Interviewer: What surface does this minibinder cover?

Designer: A mostly helical patch on the regulatory protein RecX from Actinomycetes, where valines, prolines and a tyrosine lie among many acidic side chains. The 69-residue binder rests its first two helices there. All structures and binding outcomes here are computed predictions, not measurements.

Interviewer: The target sequence is: MIDPTDPDSDPRAVVVAGRTIAMDRLAARDRSRGELLDALARRKFPEDVATVVVDQLEYEGLVDDERFARLWVEQRGRSKGLARSVLRMELQRKKVASEIIDVVLEDVDPDGERQAAHRLVQRKLRSVQGLDQSVQVRRLTAMLARKGYAPQVAFDVVRAELDAEAEPLESM

The starting binder is: PESEMKQLYRRALRLIEELYLMRVQRPDVSPEKIERLKRKLIEGASAIRNEDLPRARRLFEEVWRELAQ

Backbone model:
Amino acid sequence: MIDPTDPDSDPRAVVVAGRTIAMDRLAARDRSRGELLDALARRKFPEDVATVVVDQLEYEGLVDDERFARLWVEQRGRSKGLARSVLRMELQRKKVASEIIDVVLEDVDPDGERQAAHRLVQRKLRSVQGLDQSVQVRRLTAMLARKGYAPQVAFDVVRAELDAEAEPLESM
Amino acid sequence: PESEMKQLYRRALRLIEELYLMRVQRPDVSPEKIERLKRKLIEGASAIRNEDLPRARRLFEEVWRELAQ
């Protein structure tokens, strides 16, 4: 294993090792530029090596923070039902630039986000079945709050779902 | 312009290699000079990313000249 801190290491071998580590991480999943820089920093690679290696991968199209952010939003929004506020925090943690985050989240369909909140509540309705309505509201809105939904959106969604549960669809 | 960006990244990697060799071959060179040259390489890479190619060329030329001293 190449020791990137050893001044006697072959500099070409250090660069190759850094690129190999970055490529191995990309093979597992898409990564942001910041994630790859952090991975190399944890391995003690010199900052100049890490910067140039990752920037070269970006130039080659193997690293693309806008592509990363769009995939992240699609996957996390779809699978976890996360609202844009939580998605922003996650992307910031991945060190994606604010300008990219803004562009990506601007394209999120507001109707799709609200529908995800409805699906989250629908999945949880059985778990609160038979409880007092005030308890149902508190628990379901707290769940949506943890997913990043604003209080008014959370209350509106929960109320609509609980009202639908209380009035059977085909009965008048 | 795309060809120039590719050439500049290659130039940056070559300068990194030369800086590593200078560290081993010239122990009389101050650590402060080594660190300053590393920062210029990082600044040059940033200039490429921002498409400021004249600045990247100038920064890499400066590093090269200091390595030749």

What does Tyr9Phe do in the binder's first helix, where the tyrosine lies against target Asp55 and Tyr59?

Designer: Predicted affinity falls, and the binder has no reliable placement. Only the hydroxyl is removed, so it may matter beside these polar neighbours.

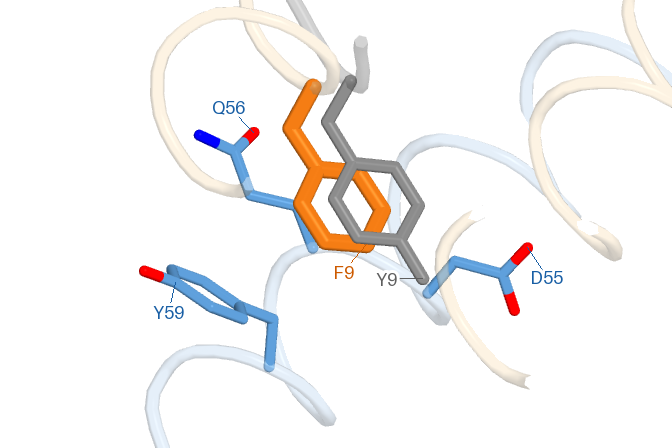
Tyr9Phe, with the old side chain gray, the new one orange, and target Asp55, Gln56 and Tyr59 blue. The close-ups each come from a single predicted structure, whose polar contacts are dashed; the text counts only contacts that most of the models share.

Interviewer: Further along that helix, Tyr20 touches target Pro11, Val14 and Val49. What about Tyr20Gln?

Designer: It is expected to hurt. No convincing complex emerges, perhaps because glutamine cannot cover that nonpolar patch as a ring does.

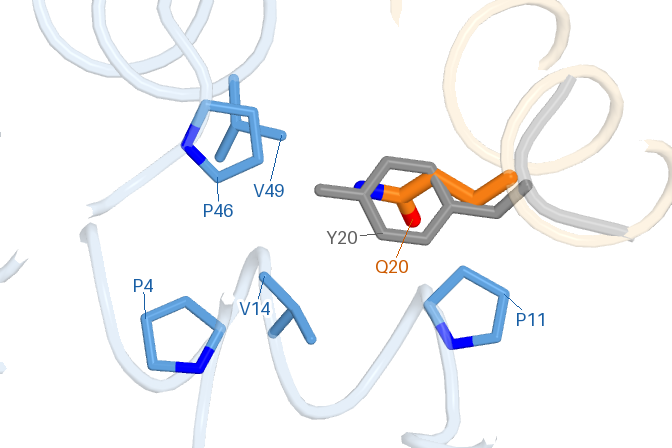
Tyr20Gln laid onto the earlier pose, near target Pro11, Val14 and Val49.

Interviewer: And Ile42Arg, in the second helix, where isoleucine meets target Glu47 and Asp48?

Designer: The variant is expected to be a weaker binder, and its position is uncertain. Arginine complements those acids in charge, but compact hydrophobic packing may count for more here.

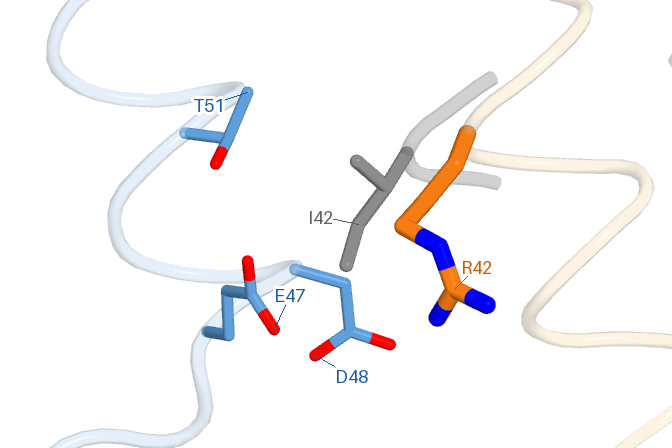
Ile42Arg beside target Glu47, Asp48 and Thr51.

Interviewer: Ile16Glu changes a first-helix residue that contacts target Asp48, Val49 and Val52. What happens?

Designer: Predicted affinity drops, with no dependable docking. A likely cause is placing a negative charge beside an aspartate and against two valines.

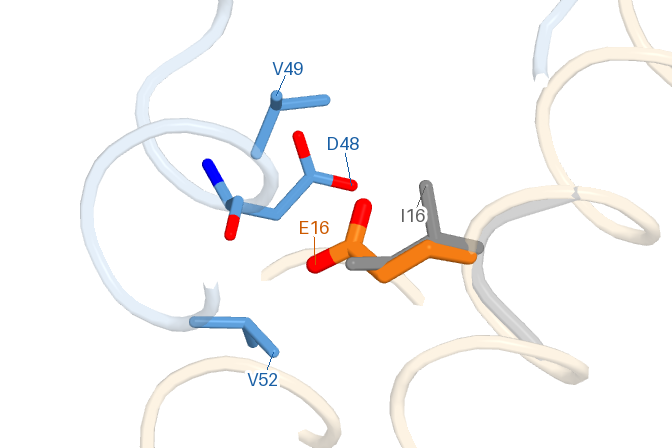
Ile16Glu laid onto the earlier pose, with target Asp48, Val49 and Val52.

Interviewer: How does Tyr9Asn fare, back at the contact with target Asp55 and Tyr59?

Designer: That change is expected to hurt, leaving the complex poorly defined. Neither a plain ring nor a small polar group replaces tyrosine, which suggests the site uses both reach and polarity.

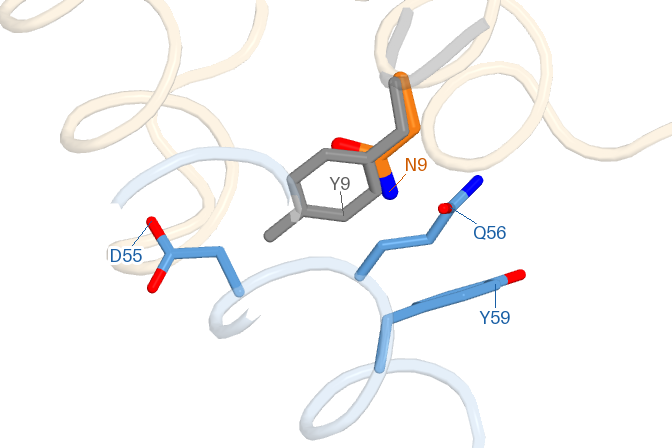
Tyr9Asn laid onto the earlier pose, with target Asp55, Gln56 and Tyr59.

Interviewer: Val24, late in the binder's first helix, rests on target loop residue Pro7. What does Val24Thr do?

Designer: Predicted affinity rises sharply, and this becomes the working design. Threonine only grazes target Pro7 and Asp8, but binder Tyr20 gains a hydrogen bond to the backbone of target Pro4, and binder Leu13 reaches target Gln56. A similarly sized but more polar side chain may let the helix settle better against this aspartate-rich loop.

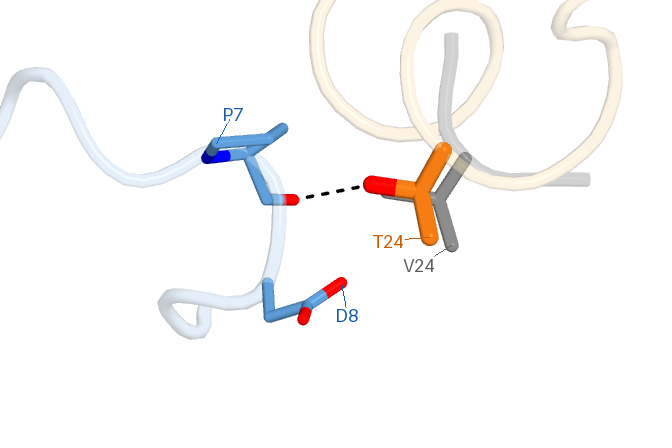
Val24Thr beside target Pro7 and Asp8.

Interviewer: With Thr24 in place, what does Ile42Arg do to the contact with target Glu47 and Asp48?

Designer: It is expected to hurt badly. Again there is no trustworthy placement, consistent with a long, charged side chain fitting poorly here.

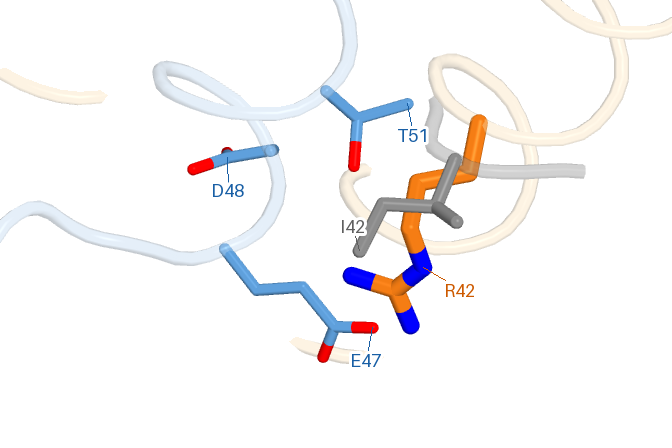
Ile42Arg with target Glu47, Asp48 and Thr51.

Interviewer: The binder's Glu17, in the first helix, touches target Pro11 and forms a salt bridge with target Arg12. What about Glu17Met?

Designer: Predicted affinity falls steeply, and the binding arrangement becomes unclear. Methionine has no charge to pair with the arginine, which probably accounts for the loss.

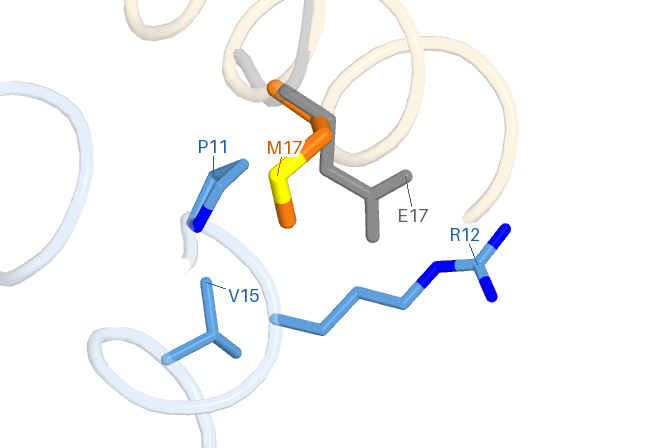
Glu17Met laid onto the earlier pose, with target Pro11, Arg12 and Val15.

Interviewer: Binder Tyr9 now touches target Gln56 as well as Asp55 and Tyr59. How does Tyr9Phe compare in this round?

Designer: It is expected to give a much weaker binder. Phenylalanine keeps those neighbours, although binder Leu13 loses target Gln56. The hydroxyl again seems important, but the contacts do not show why.

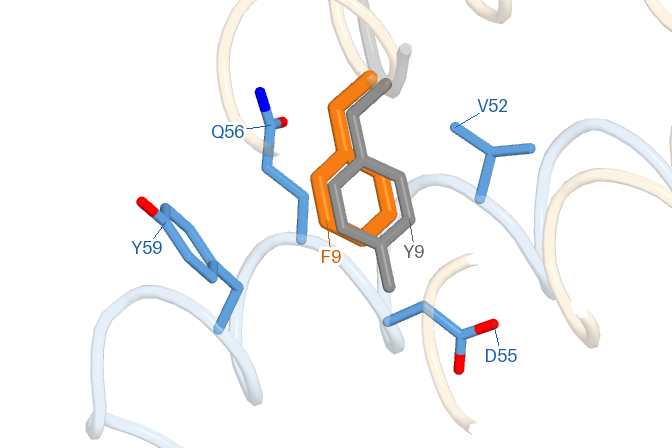
Tyr9Phe among target Val52, Asp55, Gln56 and Tyr59.

Interviewer: Trp64Glu is in the binder's third helix, where tryptophan makes no consistent target contact. What is the result?

Designer: Predicted affinity rises, so Glu64 joins Thr24 in the working design. The glutamate has no lasting contact either, so the interface does not explain the gain. An effect on the binder's own fold or surface is possible.

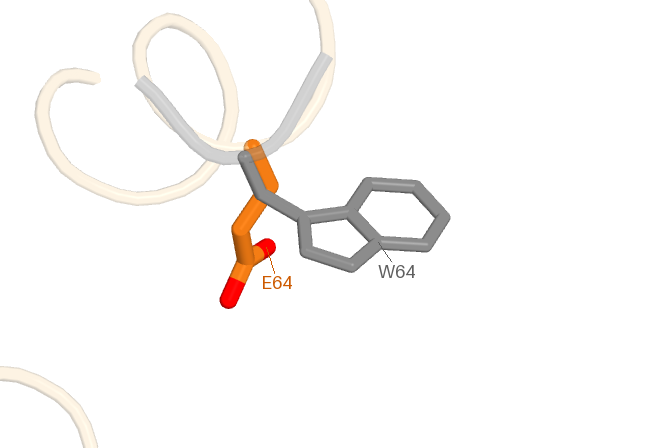
Trp64Glu, with no target residue close enough to draw.

Interviewer: Binder Tyr20 now hydrogen bonds to the target backbone at Pro4 and Asp6, and touches target Pro7, Ser9, Pro11, Val14 and Pro46. What does Tyr20Ile do?

Designer: Predicted affinity falls a long way, with no credible docking. Like glutamine, isoleucine presumably cannot both fill this site and reach the loop backbone with a hydrogen bond.

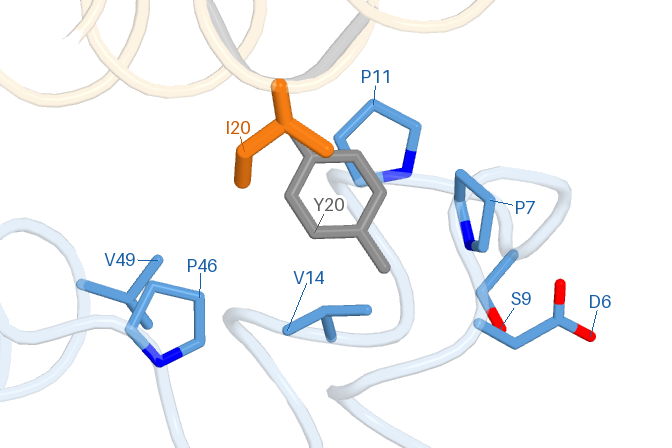
Tyr20Ile laid onto the earlier pose, with target residues including Asp6, Pro11, Val14 and Pro46.

Interviewer: And Leu19His, next door, where leucine only brushes target Asp48?

Designer: It is expected to hurt greatly, and the binder cannot be placed with confidence. So faint a contact hardly explains that. Leucine may instead support the packing between the binder's helices.

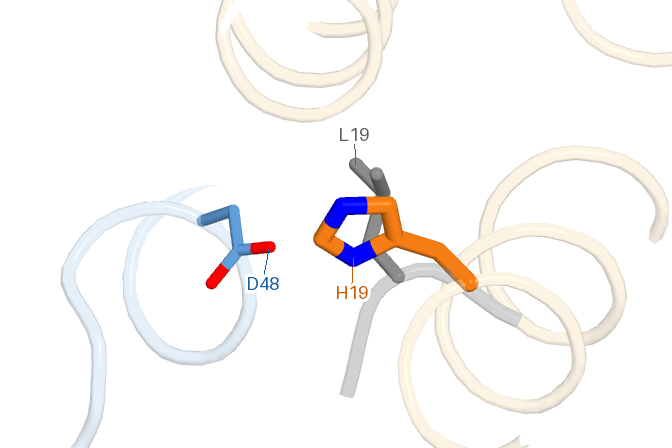
Leu19His near target Asp48.

Interviewer: What about Glu17Ile, replacing the glutamate that touches target Pro11 and pairs with Arg12?

Designer: A much weaker binder is expected. Isoleucine touches target Pro11, Arg12 and Val15, but the salt bridge is gone. Binder Tyr20 gains target Val49 while losing its backbone hydrogen bonds, and binder Tyr9 loses target Gln56. As with methionine, hydrophobic contact seems a poor substitute for the charge pair.

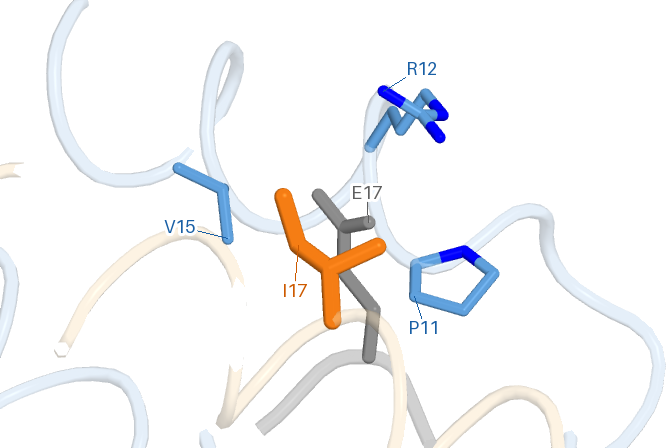
Glu17Ile against target Pro11, Arg12 and Val15.

Interviewer: Ile16Ala shortens the side chain facing target Asp48, Val49 and Val52. How does it fare?

Designer: It is expected to help, and the working design takes it alongside Thr24 and Glu64. Alanine keeps only target Val49. However, binder Arg23 now touches target Pro46 and forms a salt bridge with target Asp48, which binder Leu41 also reaches. Binder Tyr9 loses target Gln56, and binder Tyr20 loses target Pro7. A small residue may let its neighbours close in, without the charge that glutamate brings.

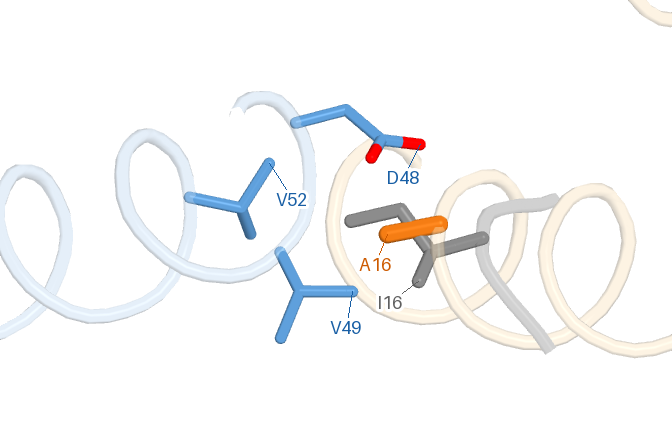
Ile16Ala facing target Asp48, Val49 and Val52.

Interviewer: Lys38, in the binder's second helix, lies against target Asp48. What follows from Lys38Glu?

Designer: A large fall in predicted affinity, and no well-defined complex. Reversing the charge probably sets up repulsion with target Asp48 and nearby Glu47.

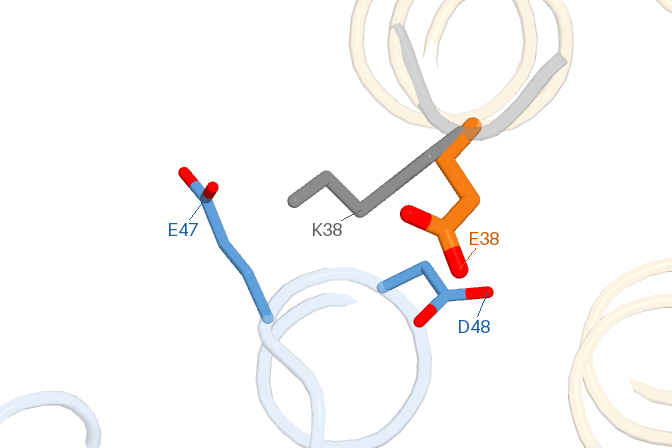
Lys38Glu laid onto the earlier pose, with target Glu47 and Asp48.

Interviewer: On the same helix, Ala45 just skims target Thr51 and Asp55. What does Ala45Asp do?

Designer: It is expected to weaken binding. The aspartate contacts target Val52 and Asp55, and bringing two acids together likely costs more than the added contact provides.

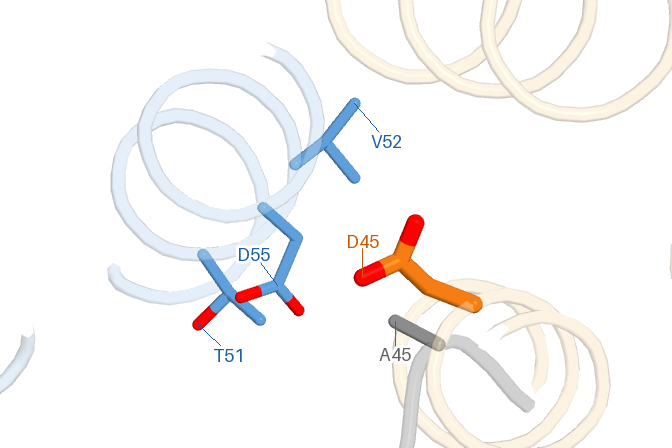
Ala45Asp beside target Thr51, Val52 and Asp55.

Interviewer: And Leu19Glu, at the first-helix leucine that lightly touches target Asp48?

Designer: Predicted affinity falls sharply. The binder shifts, leaving the new glutamate near the like charge of target Glu60. Binder Leu13 loses target Val15, and binder Glu17 no longer lies against target Pro11 and Arg12. Together with the histidine result, this suggests that a hydrophobic residue here helps maintain the binding geometry.

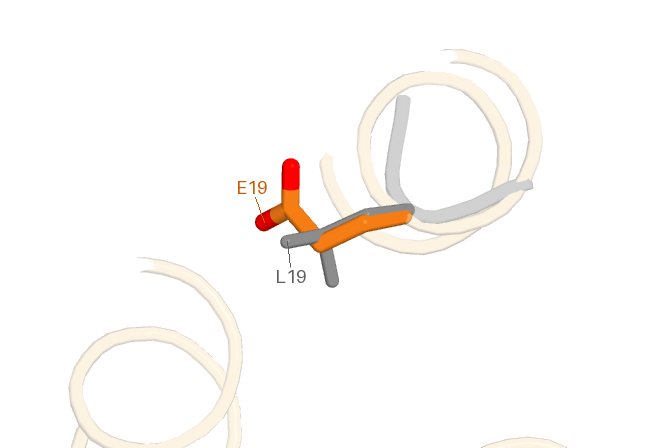
Leu19Glu, with the old binder laid onto the new pose and no target residue close enough to draw.

Interviewer: Which design ranks highest overall?

Designer: Ile16Ala+Val24Thr+Trp64Glu, which is expected to be a much stronger binder than the start and has a confidently predicted interface. Its sequence is: PESEMKQLYRRALRLAEELYLMRTQRPDVSPEKIERLKRKLIEGASAIRNEDLPRARRLFEEVERELAQ

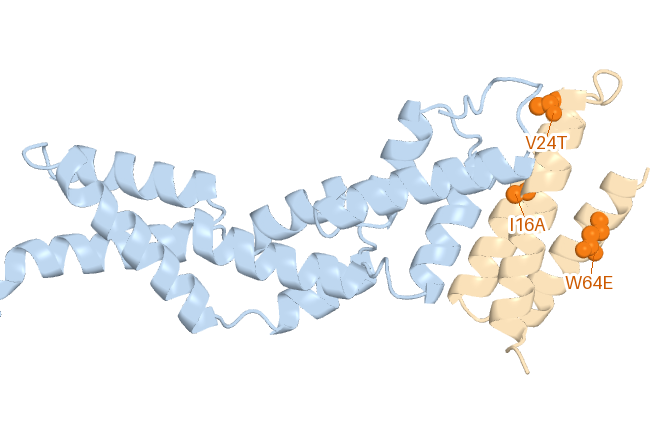
The final complex, with the target pale blue, the binder pale orange, and the side chains of Ile16Ala+Val24Thr+Trp64Glu as orange spheres.

Interviewer: What does this target want from a binder?

Designer: The predictions favor a first helix carrying Tyr9 against target Asp55 and Tyr59, Glu17 paired with target Arg12, and Tyr20 hydrogen bonded to the target's loop backbone. They prefer small, uncharged alanine at binder position 16, hydrophobic leucine at 19 and polar threonine at 24. Away from the interface, glutamate is favored over tryptophan at 64.

The target's acids are met by positive binder residues: Arg23 and Lys38 at Asp48, Arg39 at Glu47, and Arg49 at Asp55 and Glu58. Of these, only Lys38 is tested by a change. Charge alone is not enough, since binder position 42 favors isoleucine over arginine.

On the binder, the predictions argue against replacing Tyr9 or Tyr20, trading Glu17 for a hydrophobic residue, making position 19 polar, or putting acids at 16, 38 or 45, where they face the target's own.